The target is an Escherichia tail fiber assembly protein, or possibly one domain of it: MMKYLYVNNLAYPYELQSLYVEKGEWPEEKGVDIDEVIFREYFYDTPPEGKYRCVGEDGLPAWADIPPPTREEQIASAETKKQQLINQANEYINSKQWPGKAAIGRL

The starting design is a 67-residue minibinder: MSREEEENREALRRRLVEMAEAEIRFARRNRYDPEQYRRLFAQLYIPLVGLGFMDEEEFREFVRRAA

The predicted pose of the binder on its target:
């Protein structure tokens, strides 16, 4: 049974599709359907050593070798990468508009 | 809510949280660009906040802790 839409290297459960659609965040891209076995391997289980998940040529998830760090990456601190991720999450949260959010977020 | 419904809801919450933590770590390691982060956080925020497992501030703190 196909349980997830896989697109943009993310998996969207069909079980929650109506919620994503209601909030305007169900992906518009074509993607491919994956079952629970593929989902568990690529999104739940520990990746194989030295590997990371990528979008394969067939649109399905695949394992690729982790590239060595660039010189710039070797210099950048883990704190900088963490802060950038946090900033991007805050940017998404601040941009989100839905009926309940405006009423709650006025504080 | 029945005991069974409460247990199923908590199991869902735990699963979504575990998956979100793994995906946040993955994104940091893979140097997501801004559009990739937007898609990631949309995918994570909708079920966790939309189903009532977290409010907006709890989600901010969750990401901060998982990052």
């Amino acid at each position: 049974m196909m349980k997830y839409l896989y697109v943009n290297n993310l998996a969207y459960p069909y079980e929650l599709q109506s919620l994503y659609v209601e909030k305007g965040e169900w992906p518009e891209e074509k993607g491919v359907d994956i079952d629970e076995v593929i989902f568990r391997e690529y999104f739940y289980d520990t990746p194989p050593e030295g590997k990371y998940r990528c979008v394969g040529e067939d649109g399905l998830p695949a394992w690729a070798d982790i590239p060595p760090p660039t010189r710039e990456e070797q210099i950048a601190s883990a704190e900088t990468k963490k802060q950038q991720l946090i900033n991007q999450a805050n940017e998404y949260i601040n941009s989100k508009q839905w009926p309940g959010k405006a009423a709650i977020g006025r504080l | 809510m029945s005991r069974e419904e409460e247990e199923n809801r908590e199991a869902l919450r735990r699963r979504l949280v575990e998956m979100a933590e793994a995906e946040i770590r993955f994104a940091r390691r893979n140097r997501y660009d801004p559009e990739q982060y937007r898609r990631l956080f949309a995918q994570l925020y909708i079920p966790l906040v939309g189903l009532g497992f977290m409010d907006e501030e709890e989600f901010r703190e969750f990401v901060r802790r998982a990052a």

The binder's first helix lies against target Phe39, Phe43, Tyr52 and Arg53, and its second against target Leu19, Tyr20 and their neighbours. All three helices also reach the target stretch from Lys82 to Trp98. Nothing here has been assayed; structures and binding effects alike are model predictions. Every edit is to the binder, and each mutant is made from the best design so far, called the reference.

## Mutant 1

Phe41Tyr alters a helix 2 contact with target Leu85, Gln88, Ala89 and Tyr92. It comes with Glu56Asp, beside target Ile93, and Ala67Gln, beside target Lys82 and Leu85. Predicted binding is far weaker than the reference's. Tyr41 keeps only Gln88 and Ala89, and Asp56 trades its packing for a salt bridge to target Lys101. Reduced packing may contribute, though no edit is isolated.

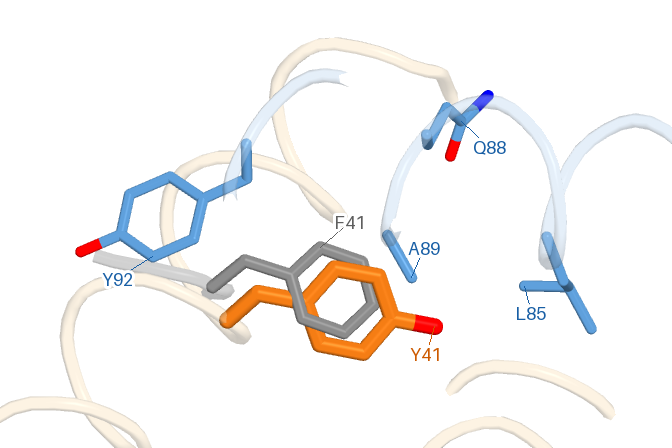
Phe41Tyr near target Leu85, Gln88, Ala89 and Tyr92, with the old side chain gray, the new one orange and target residues blue. Here and below, any dashes link polar atoms that lie close in one sampled model; the discussion ignores those that don't recur across predictions.

## Mutant 2

Arg39Leu, Phe41Gln and Ile46Leu all fall in helix 2. Arg39 pairs with target Glu29, Phe41 lies as before, and Ile46 nestles among target Leu19, Tyr20, Lys23, Glu25 and Trp98. This sequence is predicted to bind much more loosely. It cannot be placed reliably, so contacts offer no explanation.

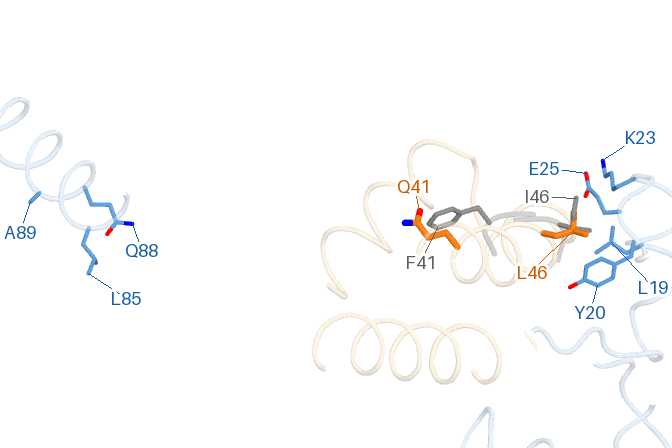
Ile46Leu and Phe41Gln with target Leu19, Tyr20, Leu85 and Gln88.

## Mutant 3

Gln43Arg and Pro47Leu replace two helix 2 neighbours of target Tyr20; Gln43 also hydrogen-bonds to the backbone of target Ala11. Calculations indicate that the pair strongly disfavors complex formation. Again no dependable pose emerges, leaving the cause open.

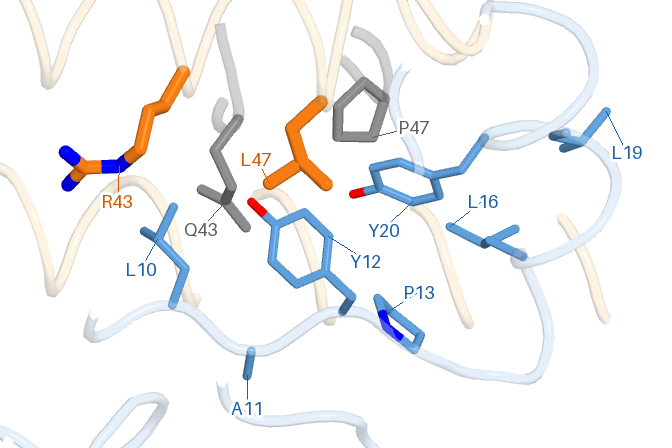
Gln43Arg and Pro47Leu with target Ala11, Tyr12 and Tyr20.

## Mutant 4

Gln43Phe revisits that site, alongside Arg29Leu and Ala66Val, at positions without stable contacts. With these edits the complex is expected to be more stable, and all are carried forward. Phe43 rests on target Leu10, Ala11, Tyr12 and Tyr20, keeping its backbone hydrogen bond to Tyr20. Leu29 grazes target Ile66, and Val66 makes no lasting contact. An aromatic ring plausibly suits this largely nonpolar patch, although credit cannot be apportioned.

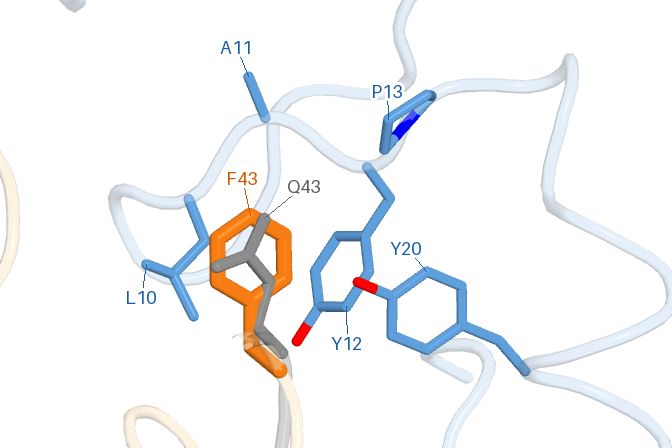
Gln43Phe with target Leu10, Ala11, Tyr12 and Tyr20.

## Mutant 5

Arg64Met and Ala67Arg change C-terminal residues touching target Ile86 and Leu85, respectively. The mutant underperforms the reference in predicted binding. Met64 retains Ile86, but Arg67 finds no partner, and binder Arg31 sits near the like-charged target Lys81. Lost packing or repulsion could be responsible.

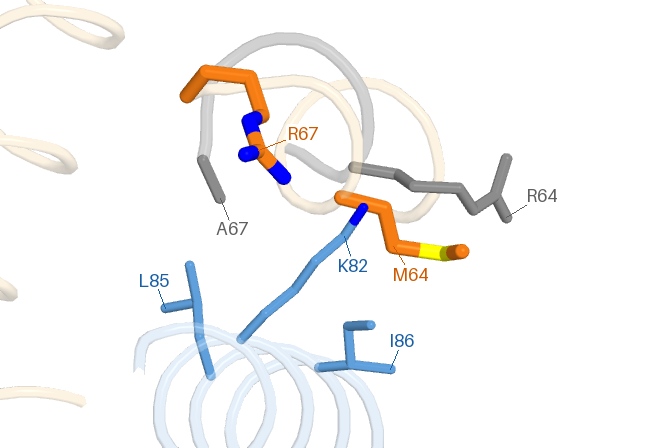
Arg64Met and Ala67Arg with target Lys82, Leu85 and Ile86.

## Mutant 6

Tyr45Lys removes a ring lying on target Tyr92, Ile93 and Trp98, while Arg60Asp removes hydrogen bonds to target Asn90 and Asn94. Computed binding is about on par with the reference, which stays. Neither new residue holds a contact, and the binder shifts. These interactions appear to contribute little.

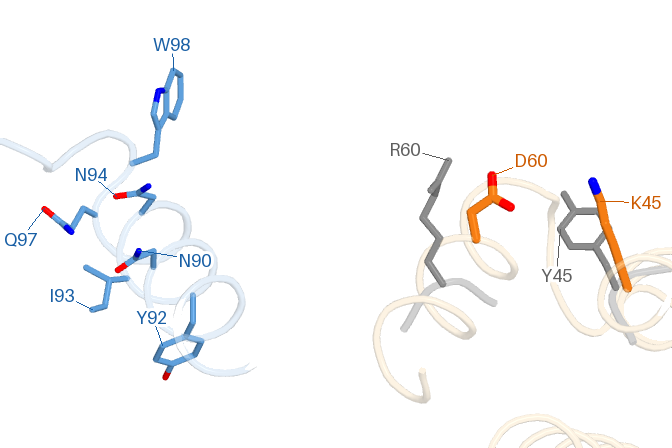
Tyr45Lys and Arg60Asp with target Asn90, Tyr92, Asn94 and Trp98.

## Mutant 7

Phe26Asn changes a helix 1 residue against target Arg53, and Asn30Met a loop residue brushing target Tyr52. This sequence is predicted to bind more tightly and becomes the reference. Asn26 hydrogen-bonds to the Arg53 backbone, Met30 covers target Tyr52 and Cys54, and binder Tyr32 gains a hydrogen bond to target Asn9. The pair probably complements this strand, offering an amide to its backbone and a flexible nonpolar chain to its side chains.

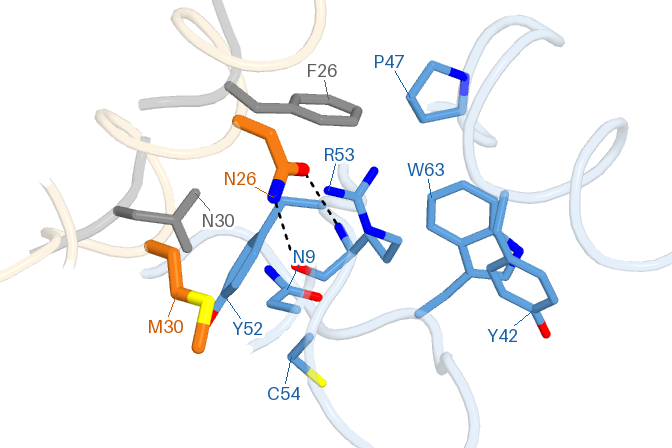
Phe26Asn and Asn30Met with target Asn9, Tyr52, Arg53 and Cys54.

## Mutant 8

Tyr45Leu and Arg60Tyr replace residues that both touch target Ile93, the arginine still bonding to Asn90 and Asn94. Calculations find the pair roughly neutral toward complex formation, and it is not kept. Leu45 meets target Tyr92 and Trp98, and Tyr60 meets target Ile86 and Asn90. As in mutant 6, these positions seem tolerant.

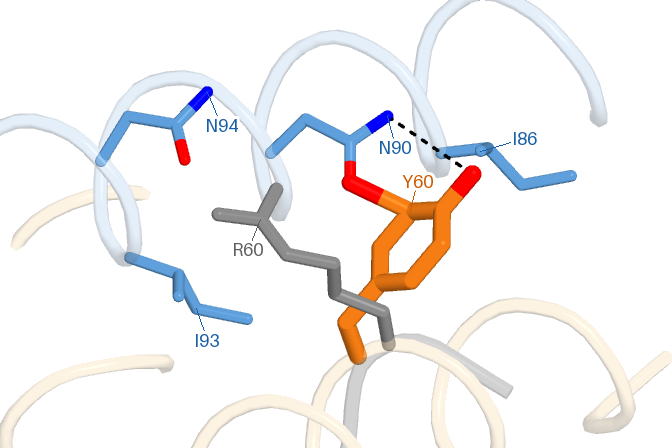
Arg60Tyr with target Ile86, Asn90, Ile93 and Asn94.

## Mutant 9

Arg31Glu reverses a loop charge paired with target Glu73. Leu40His and Gly50Lys alter faint helix 2 contacts with target Leu10 and Leu19. The resulting complex is expected to be less stable. Glu31 loses the salt bridge, His40 remains peripheral, Lys50 presses against target Lys23, and binder Met30 leaves target Cys54. Repulsion between the lysines is one possible cause.

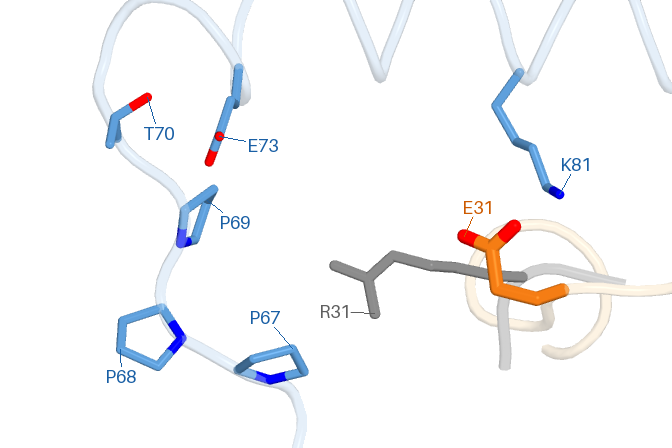
Arg31Glu with target Pro68, Glu73 and Lys81.

## Mutant 10

Ile46His alters the contact with target Leu19, Tyr20, Lys23 and Glu25, while Glu56Leu removes a salt bridge to target Lys96. In the model, this mutant falls short of the reference. His46 hydrogen-bonds to target Tyr92 but abandons Leu19 and Tyr20; Leu56 touches target Ile93 and Gln97. A polar ring may be a poor substitute for isoleucine's nonpolar packing.

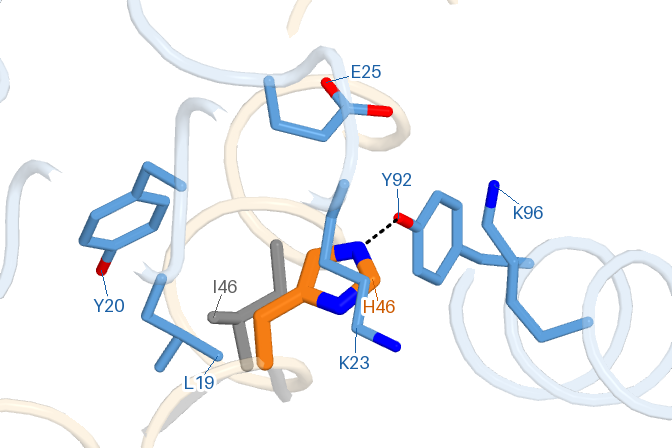
Ile46His with target Leu19, Tyr20, Lys23, Glu25 and Tyr92.

## Mutant 11

Glu23Asp shortens the helix 1 partner of target Arg53, and Arg31Leu replaces that of target Glu73. Predicted binding is about level with the reference, which is retained. Asp23 preserves its salt bridge, whereas Leu31 only skims Glu73, suggesting that the loop's charge pair is dispensable.

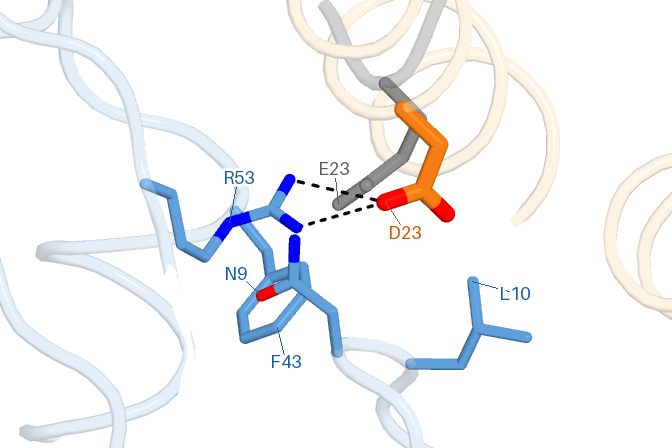
Glu23Asp with target Phe43 and Arg53.

## Mutant 12

Glu23Arg reverses the charge facing target Arg53, and Phe41Asp removes the ring on target Leu85, Gln88, Ala89 and Tyr92. The sequence is predicted to bind about as tightly, leaving the reference in place. Asp41 has no stable partner, and Arg23 reaches target Phe43 despite nearby Arg53. The binder shifts, its Asn26 now bonding to the backbone of target Tyr44 and Asp45, which may compensate. Phe41 thus seems inessential here, cautioning against blaming its loss for mutants 1 and 2.

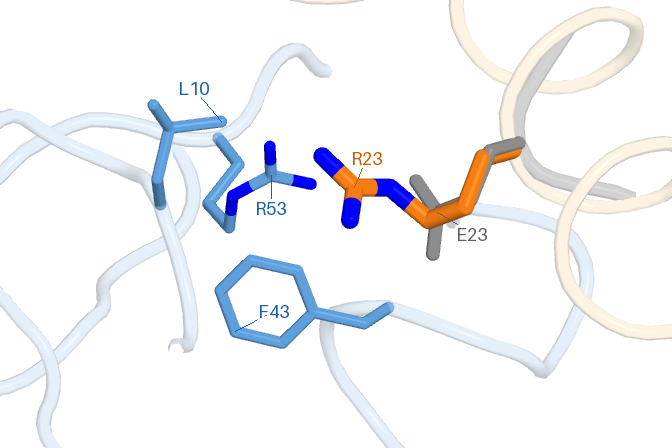
Glu23Arg with target Phe43 and Arg53, the old binder laid onto the new pose.

## Mutant 13

Glu23Gln neutralizes the partner of target Arg53, while Ile24Phe enlarges its neighbour on target Leu85. Calculations indicate that the pair disfavors complex formation. Gln23 offers Arg53 only a hydrogen bond, and Phe24 stays on Leu85. Losing the salt bridge may be costly when no change of pose makes up for it.

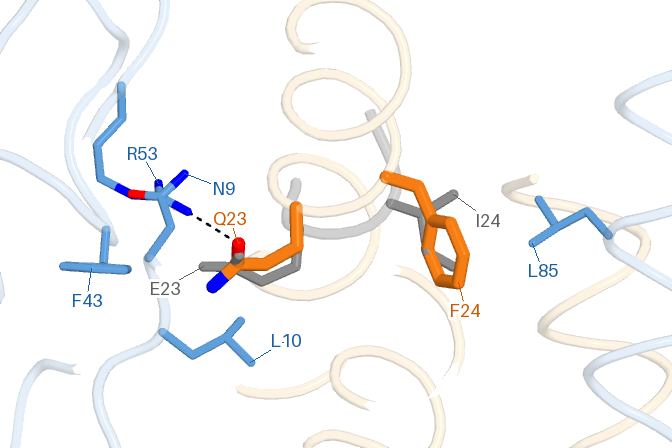
Glu23Gln and Ile24Phe with target Arg53 and Leu85.

## Mutant 14

Leu29Phe enlarges a helix 1 residue on target Tyr52 and Ile66, while Tyr45Lys replaces one on target Tyr92, Ile93 and Lys96. The complex is expected to be more stable, and both edits enter the reference. Phe29 keeps the same partners, Lys45 has none, and binder Arg31 loses its salt bridge. The broader ring may cover Tyr52 and Ile66 better. Tyr45Lys belonged to a neutral pair earlier, but neither edit is tested alone.

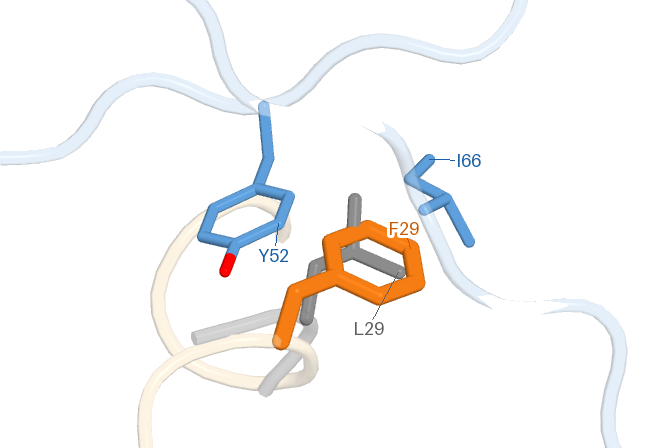
Leu29Phe with target Tyr52 and Ile66.

## Mutant 15

Glu23Met removes the acid facing target Arg53, and Met30Phe alters the contact with target Tyr52 and Cys54. The mutant trails the reference in predicted binding. Met23 touches target Phe43 instead, Phe30 loses Cys54, and the binder's hydrogen bonds to target Asn8 and Asn9 disappear. Either the missing charge or the rigid ring could be the cause.

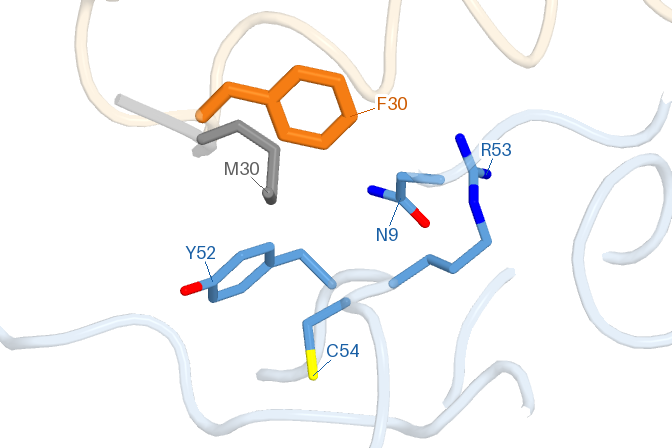
Met30Phe with target Asn9, Tyr52, Arg53 and Cys54.

## Mutant 16

Pro47Phe replaces a helix 2 contact with target Tyr20, and Glu56Ser a helix 3 residue now without a partner. Computed binding is weaker than the reference's. Ser56 remains unengaged, while Phe47 moves to target Leu16. The binder shifts, and its Leu51 leaves target Leu19. Together with mutant 3, this suggests limited room at position 47.

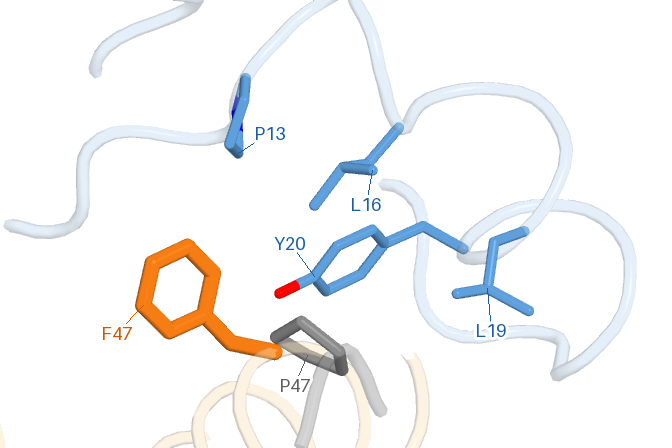
Pro47Phe with target Leu16, Leu19 and Tyr20.

## The resulting design

The best design is mutant 14, which carries Phe26Asn, Arg29Phe, Asn30Met, Gln43Phe, Tyr45Lys and Ala66Val. It has a confidently modelled interface and is predicted to bind far better than the start: MSREEEENREALRRRLVEMAEAEIRNARFMRYDPEQYRRLFAFLKIPLVGLGFMDEEEFREFVRRVA

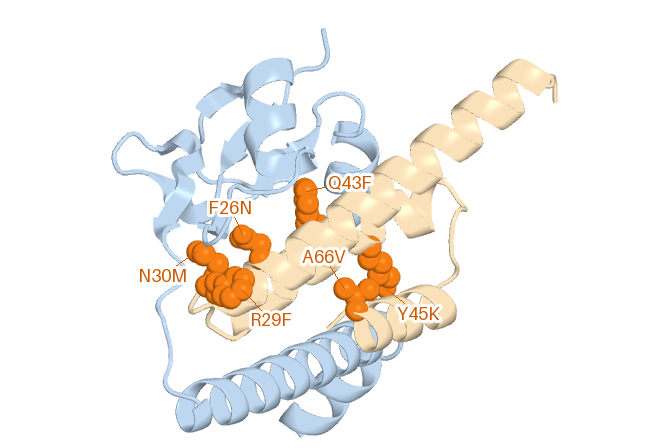
The final complex, with the target pale blue, the binder pale orange and side chains that differ from the start as orange spheres.

The predictions favor two main contact areas. In helix 2, they favor aromatic Phe43 against target Leu10, Tyr12 and Tyr20, with nonpolar Ile46, compact Pro47 and Leu51 around target Leu19 and Tyr20. In helix 1 and its loop, they favor an amide at 26 for the target Arg53 backbone, an aromatic ring at 29 for target Tyr52 and Ile66, and methionine at 30 for target Tyr52 and Cys54. An acid at 23 suits target Arg53, although arginine is tolerated in a shifted pose.

Contacts from positions 45 and 60 appear expendable, and the final interface omits the target stretch from Lys82 to Trp98 altogether. Since edits were always combined, the warnings are tentative: the predictions discourage arginine at 43, histidine at 46, bulk at 47, glutamine or methionine at 23, and a positive charge at 50 beside target Lys23.